Our starting design is an antibody Fv, modelled against the small ribosomal subunit protein bS6, or possibly one domain of it.

Here is the target: MTKYEILYIIRPNIEEEAKKALVERFDSILTDNGAANLESKDWETRKLAYEIQDFREGIYHIVTLEAATDSEALSEFDRLAKINGDILRHMITKVEA

And here is the starting antibody: VH: QVQLVQSGAEVKKPGSSVKVSCKASGGAISKLAISWVRQAPGQGLEWMGWIFPDMALLNYAQKFQGRVIITADESSNTAYMELNSLKSEDTAVYYCAKALTEREGGVPFYDLGVLGIWGQGTMVTVSS VL: DIVLTQTPLSLPVSLGDQASISCRSSQSLVNSNGYSFLHWYLQKPGQSPKLLIYKVSNRASGVPDRFSGSGSGTDFTLKISRVEAEDLGVYFCSQGSIFIDITFGAGTKLELK

Folding the sequences together gives this model.
Amino acid sequence: MTKYEILYIIRPNIEEEAKKALVERFDSILTDNGAANLESKDWETRKLAYEIQDFREGIYHIVTLEAATDSEALSEFDRLAKINGDILRHMITKVEA
Amino acid sequence: QVQLVQSGAEVKKPGSSVKVSCKASGGAISKLAISWVRQAPGQGLEWMGWIFPDMALLNYAQKFQGRVIITADESSNTAYMELNSLKSEDTAVYYCAKALTEREGGVPFYDLGVLGIWGQGTMVTVSS
Amino acid sequence: DIVLTQTPLSLPVSLGDQASISCRSSQSLVNSNGYSFLHWYLQKPGQSPKLLIYKVSNRASGVPDRFSGSGSGTDFTLKISRVEAEDLGVYFCSQGSIFIDITFGAGTKLELK
């Protein structure tokens, strides 16, 4: 099991209930595809260094998880995040080898 | 594979500014997290800040807050570090360095605290 | 801010010796707000630093297996099983992540006796 960290930016004008649903959906995408020990929290709303999709702020959300190196959790997250209109950007970090 | 080539050495007077460039090849600057690190002669390494355009991240070390400006220009594929109000203690070699990036199954993994590829360094001398 | 203390600051060796360099952090690199990791760089005279070991124990590409890293909590070690001439230079430990500003140790100079 390898530990991973995902940072993603949510559009700042999202309605609070829609944001909760988005986070829960993407948490479920991870756990449904083999992630364990998932911890998910907002980091902060912050001013973007560069404008993204006409937004100058964004909600940064952090997820930590454990998954096998051959699990589909990260690839499925990456695929679905790319096409979701409420997620502006995301990045994935390996925490432990 | 990514390479970072920096601008040439500069000699500056106290109170002036310097702008060091870091041109990337083998990858788009927008996909790179670039840190700036300096090393005074005979001294250790000091991190100044980073930029990651794709994630709209820009962060400065507390010591340099207010004096340093880090930017990236996609059209020239170049990152810049500008240091203002120069003092003699700013005499150093200035490096740009790219965070380690690994790919598995088409998915990029970023290790923002790991400086995997370094530029050759730019000597900035501040003297009267 | 996380301070890294390297010991020793100078390490004289003979070629073929085993060498061990210590790095101690002022606080744990793991906390409730995020993670930071211990890395090692080698700077040879007149060159830019080069990544040797990242995230405690992972060797960077092209780094020989005589280099190994270990540690946890606040105490970390870089070992060289058999020192070669090309290993001479200054070793820096470093830590950092997206949430924790990058800092470096003061360096350990590995030099011939």

Every structure and outcome we discuss comes from computational prediction, with no experimental check. The prefixes H: and L: mark the antibody's heavy and light chains, and residues without a prefix belong to the target. Numbering runs sequentially along each chain, with no antibody numbering scheme.

The Fv sits across the target's strands. In CDR-H2, H:Met55 nestles among Leu7, Ile9, Arg89, His90 and Met91, while H:Asp54 forms a salt bridge with Arg89, and nearby residues hold the loop around Tyr50. In CDR-H3, H:Tyr110 pairs its backbone with that of Ile92, and H:Val107 and H:Phe109 reach a neighbouring helix. The light chain touches Lys3, Trp43, Ile62 and the stretch from Met91 to Val95.

Each round makes one swap in the running best and compares the result with it.

## Round 1: L:Asn33Lys

We begin with L:Asn33Lys, and predicted affinity is about the same. The asparagine, in CDR-L1, only grazes the target's Lys41, and the lysine finds no steady partner. A position this peripheral seems to tolerate a new charge. The starting design remains the running best.

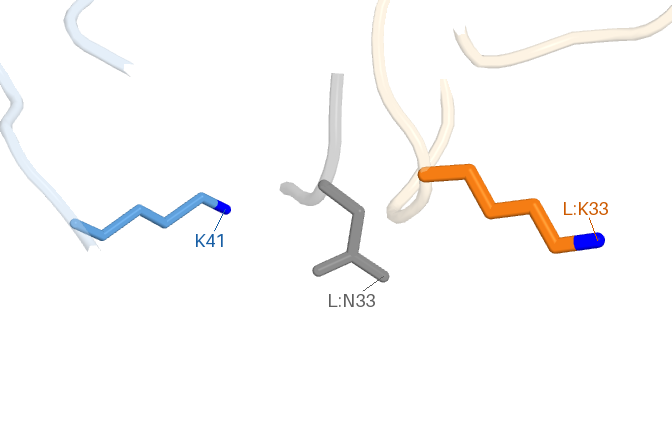
L:Asn33Lys near the target's Lys41, with the old side chain in gray, the new one in orange and target residues in blue. Only one of the repeated predictions is pictured each time, with dashes for its possible hydrogen bonds; the text follows the consensus of the predictions, so the two can differ.

## Round 2: H:Phe109Tyr

With H:Phe109Tyr, predicted affinity is higher. Both rings pack against Tyr4, Leu74 and Ile92, while elsewhere L:Tyr35 lets go of Lys3. Tyrosine preserves the aromatic shape and adds a hydroxyl, but no new hydrogen bond appears, so the contacts leave the gain unexplained. We carry this swap forward.

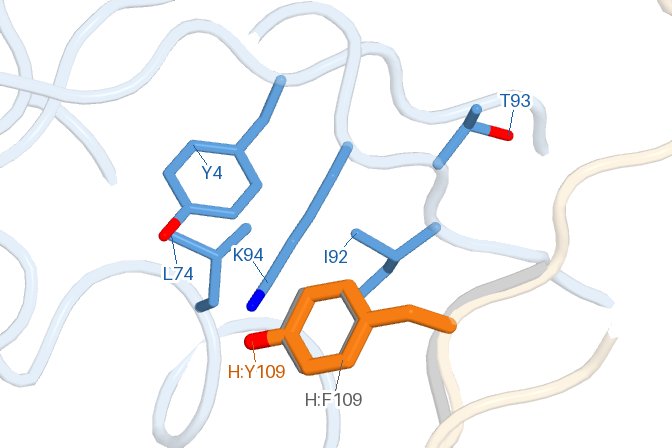
H:Phe109Tyr with the target's Tyr4, Leu74 and Ile92.

## Round 3: L:Lys55Trp

L:Lys55Trp lowers predicted affinity. This CDR-L2 lysine donates a hydrogen bond to the backbone of Lys94. Tryptophan gives that up and lies against Val95, which L:Phe37 stops touching. New CDR-L1 contacts with Lys3 apparently cannot make up the loss, and we keep the lysine.

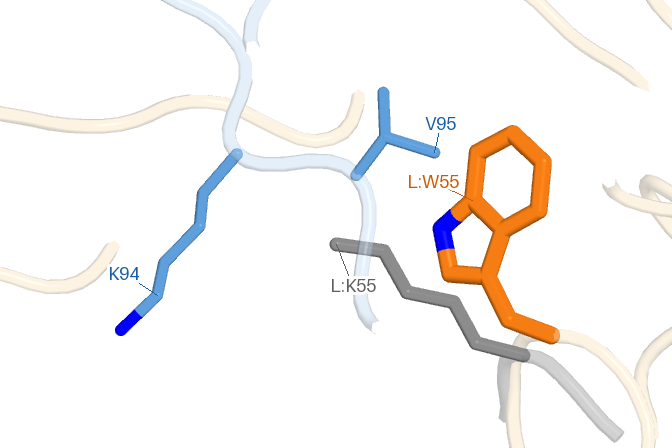
L:Lys55Trp beside the target's Lys94 and Val95.

## Round 4: L:Lys55Glu

At the same position, L:Lys55Glu gives much lower predicted affinity. Glutamate touches Val95 and hydrogen-bonds to the backbone of Glu96, while H:Tyr110 trades its bond to Thr93 for one to Lys94. Both replacements lose the lysine's own bond to Lys94, and this one may suffer further by bringing a negative charge near Glu96. Lysine stays.

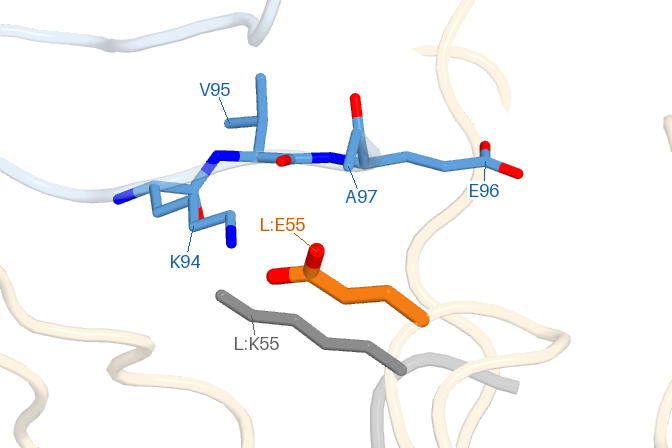
L:Lys55Glu with the target's Lys94, Val95 and Glu96.

## Round 5: H:Leu57Pro

Predicted affinity falls with H:Leu57Pro. The leucine in CDR-H2 rests on Tyr60, whereas proline merely brushes Ala49. H:Ala56 also loses its backbone bond to Ala49, and H:Ile51 comes off Tyr50. Proline's constrained backbone probably bends the loop away from its partners, and we drop the swap.

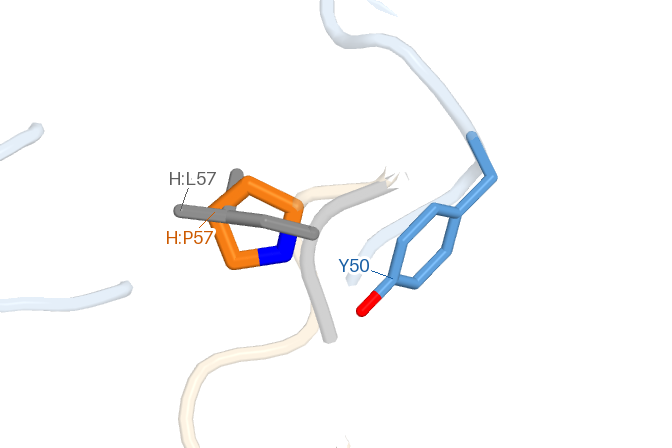
H:Leu57Pro near the target's Tyr50, with the old binder overlaid on the new pose.

## Round 6: H:Glu104Gln

H:Glu104Gln leaves predicted affinity essentially unchanged. The salt bridge from CDR-H3 to Lys94 becomes a hydrogen bond to the same residue. A neutral polar partner thus seems to serve about as well as a charged one. The running best keeps its glutamate.

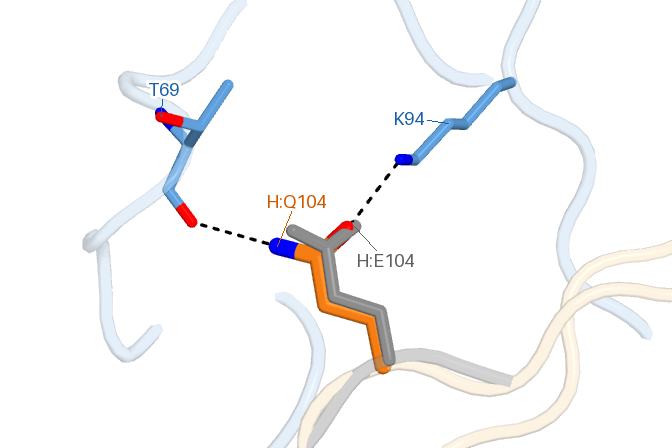
H:Glu104Gln with the target's Thr69 and Lys94.

## Round 7: H:Asp111Lys

After H:Asp111Lys, predicted affinity is far lower. The aspartate in CDR-H3 hardly touches Thr93 and Lys94, while the lysine gains a salt bridge to Glu96. Over at Tyr50, however, H:Ile51 and H:Ala72 lose their hold and H:Pro53 makes a backbone bond instead. The aspartate may help position the loops, though the contacts do not establish that. We retain it.

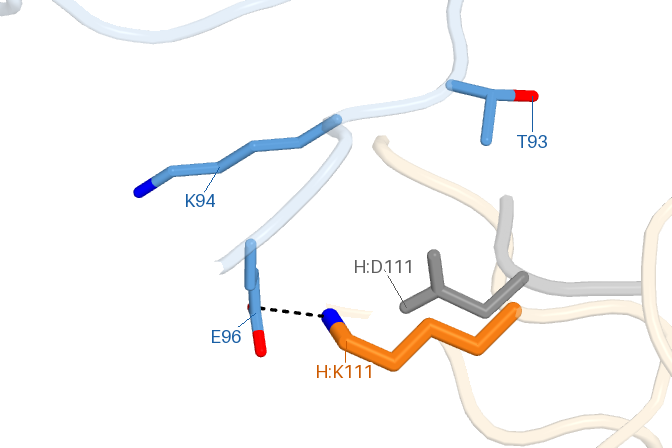
H:Asp111Lys near the target's Thr93, Lys94 and Glu96.

## Round 8: H:Tyr109Trp

H:Tyr109Trp brings a large drop in predicted affinity. The bigger ring leaves Tyr4, Leu74 and Ile92 for Glu5, Leu7, Met91 and Thr93, with a backbone bond to Glu5. The pose shifts, the contacts at Tyr50 rearrange, and the salt bridge between H:Asp54 and Arg89 breaks. Tryptophan is probably too large for the original niche, so tyrosine stays.

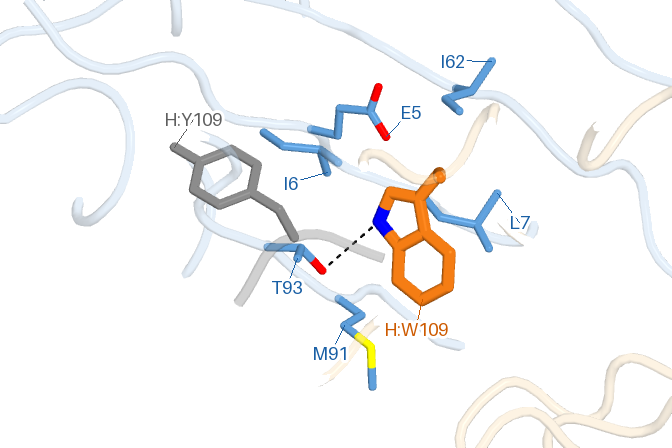
H:Tyr109Trp with the target's Glu5, Leu7, Met91 and Thr93, the old binder overlaid on the new pose.

## Round 9: H:Leu57Lys

For H:Leu57Lys, predicted affinity is lower. Lysine still packs on Tyr60, but its positive charge ends up close to Arg46, where repulsion is the likely cost. Together with the proline result, this suggests a need for an uncharged side chain that reaches Tyr60. We keep leucine.

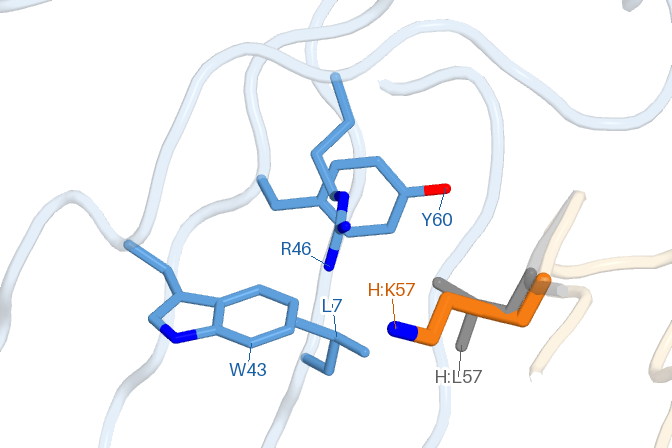
H:Leu57Lys with the target's Arg46 and Tyr60.

## Round 10: H:Val107Tyr

Predicted affinity is much lower with H:Val107Tyr. Valine fits against Ser75 and Asp78 on the helix, and tyrosine keeps only Asp78. The bridge from H:Asp54 to Arg89 goes too, suggesting that extra bulk in CDR-H3 disturbs the fit as far away as CDR-H2. Valine remains.

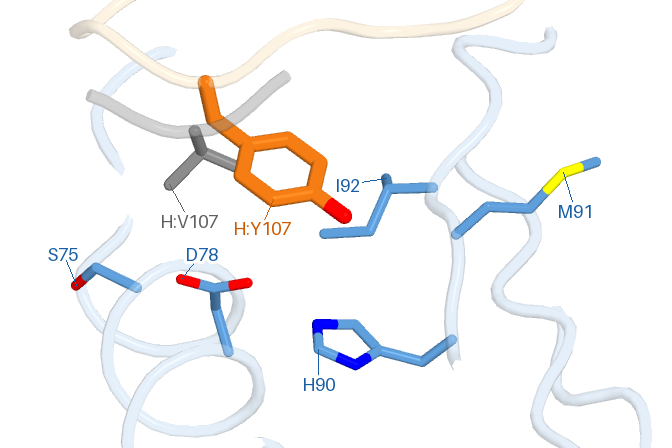
H:Val107Tyr beside the target's Ser75 and Asp78.

## Round 11: L:Phe37Ile

L:Phe37Ile raises predicted affinity. The phenylalanine in CDR-L1 leans on Val95, while isoleucine makes no steady contact in this model. Its neighbour L:Tyr35, though, gains a hydrogen bond to Glu5. Removing the ring may let the loop settle more comfortably. The isoleucine joins H:Tyr109 in the running best.

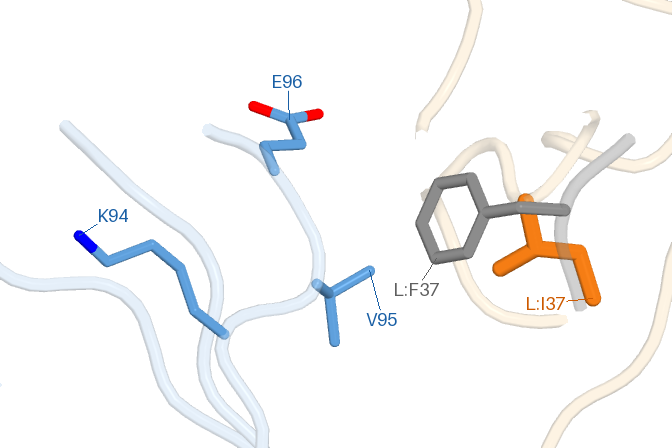
L:Phe37Ile near the target's Lys94, Val95 and Glu96.

## Round 12: L:Tyr35His

With L:Tyr35His, predicted affinity holds roughly level. Histidine preserves the packing on Val95 but loses the bond to Glu5. That bond therefore looks dispensable, which cautions us against crediting it for the previous gain. The running best is unchanged.

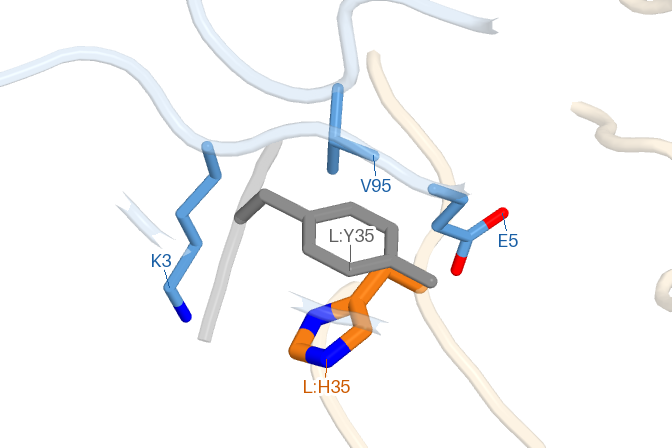
L:Tyr35His with the target's Lys3, Glu5 and Val95, the old binder overlaid on the new pose.

## Round 13: H:Leu112Trp

H:Leu112Trp sends predicted affinity sharply lower. The leucine in CDR-H3 packs on Met91, whereas tryptophan loses that contact and only skims Thr93. L:Tyr35 also releases Glu5. Several antibody side chains converge on Met91, probably leaving little room for a double ring. We stay with leucine.

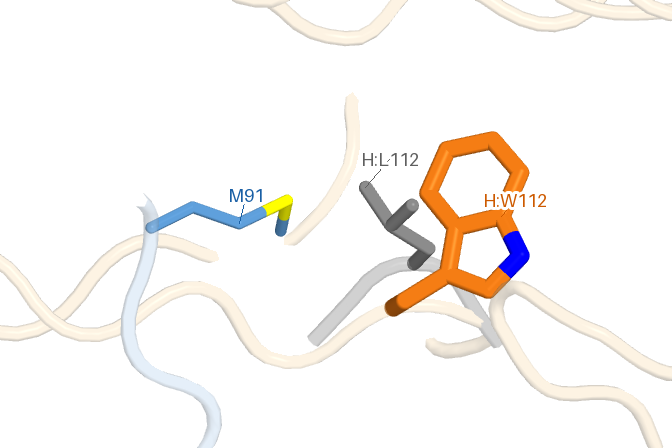
H:Leu112Trp beside the target's Met91.

## Round 14: L:Phe99Leu

Predicted affinity declines with L:Phe99Leu. This CDR-L3 position packs on Trp43 and Ile62 before and after, while L:Tyr35 exchanges its bond to Glu5 for contact with Thr64. Leucine may cover the patch less well than a flat ring, but the contacts offer no clear explanation. The swap is set aside.

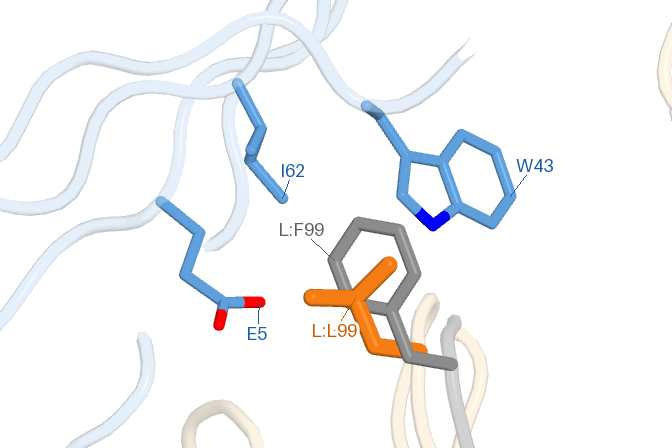
L:Phe99Leu with the target's Glu5, Trp43 and Ile62.

## Round 15: H:Tyr109Asn

H:Tyr109Asn makes predicted affinity much lower. The short, polar asparagine still touches Ile92 but no longer packs on Tyr4 or Leu74. With tryptophan seemingly too large and asparagine too small, a single aromatic ring looks like the best fit. Tyrosine is retained.

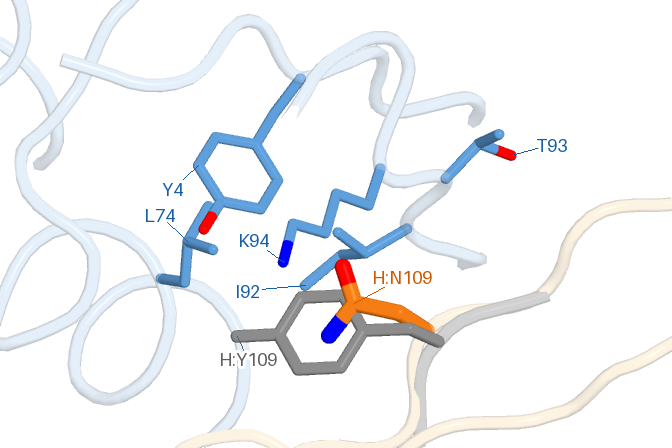
H:Tyr109Asn with the target's Tyr4, Leu74 and Ile92.

## Round 16: L:Ile98Val

Predicted affinity barely moves with L:Ile98Val. In the running best, this CDR-L3 isoleucine only brushes Glu5, Leu7 and Met91, and valine still brushes the first two. Trimming such a loose contact seems to cost little, even though L:Tyr35 again loses its bond to Glu5. Isoleucine stays.

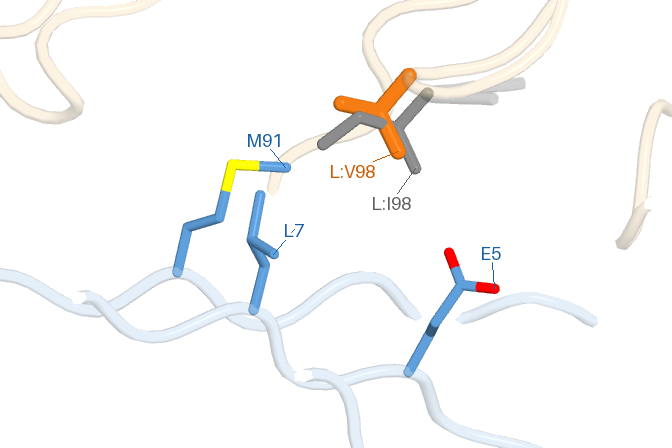
L:Ile98Val near the target's Glu5, Leu7 and Met91.

## Round 17: H:Phe52His

With H:Phe52His, predicted affinity is far lower. The phenylalanine in CDR-H2 packs on Met91, which the smaller, more polar histidine scarcely reaches. H:Asp54 loses its bridge to Arg89, and a new bond from L:Asn33 to Lys41 does not appear to compensate. The nonpolar ring probably helps seat this loop, and we keep it.

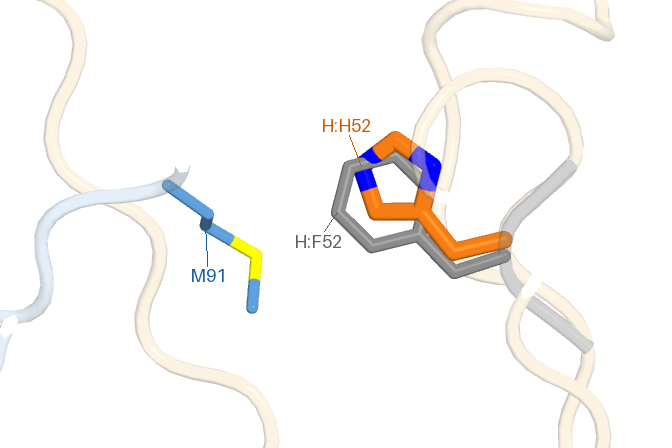
H:Phe52His beside the target's Met91.

## Round 18: L:Phe99His

L:Phe99His gives higher predicted affinity. Where phenylalanine packs on Trp43 and Ile62, histidine lies against Glu5 and hydrogen-bonds to it. It plausibly supplies a polar partner for that acidic side chain, something neither phenylalanine nor leucine can offer. We carry this swap forward.

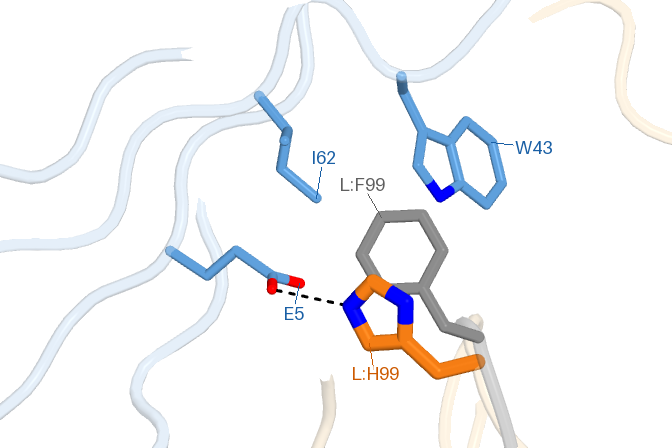
L:Phe99His with the target's Glu5, Trp43 and Ile62.

## What the predictions favor

The best design overall combines H:Phe109Tyr, L:Phe37Ile and L:Phe99His. Its predicted affinity is far higher than that of the start, and its interface is modelled with confidence. In this model, L:Ile37 does touch Val95, and L:Ile98 packs on Trp43.

Here is its sequence: VH: QVQLVQSGAEVKKPGSSVKVSCKASGGAISKLAISWVRQAPGQGLEWMGWIFPDMALLNYAQKFQGRVIITADESSNTAYMELNSLKSEDTAVYYCAKALTEREGGVPYYDLGVLGIWGQGTMVTVSS VL: DIVLTQTPLSLPVSLGDQASISCRSSQSLVNSNGYSILHWYLQKPGQSPKLLIYKVSNRASGVPDRFSGSGSGTDFTLKISRVEAEDLGVYFCSQGSIHIDITFGAGTKLELK

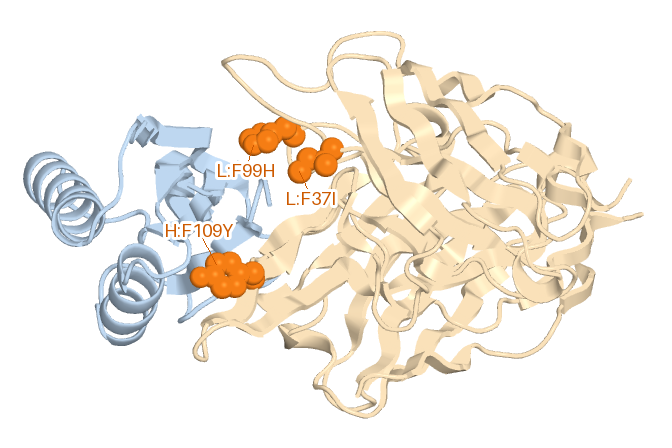
The final complex, with the target in pale blue, the binder in pale orange and side chains that differ from the start as orange spheres.

The predictions favor closely fitted nonpolar side chains around the target's Met91, namely H:Phe52 and H:Leu112, alongside H:Met55, which is never varied here. They favor a single aromatic ring at H:109, preferably tyrosine, against Tyr4, Leu74 and Ile92. Compact H:Val107 suits the helix, and uncharged H:Leu57 suits Tyr60.

In the light chain, they favor histidine at L:99 facing Glu5, lysine at L:55 for the backbone of Lys94, and isoleucine over phenylalanine at L:37. The modest swaps tried at L:33, L:35, L:98 and H:104 make little predicted difference.

They argue against extra bulk at H:107, H:109 and H:112, proline at H:57, a positive charge near Arg46, and charge reversal at L:55 or H:111. A new contact is no guarantee of higher predicted affinity. What this target appears to want is a snug fit that preserves the existing hold on Tyr50 and the salt bridge from H:Asp54 to Arg89.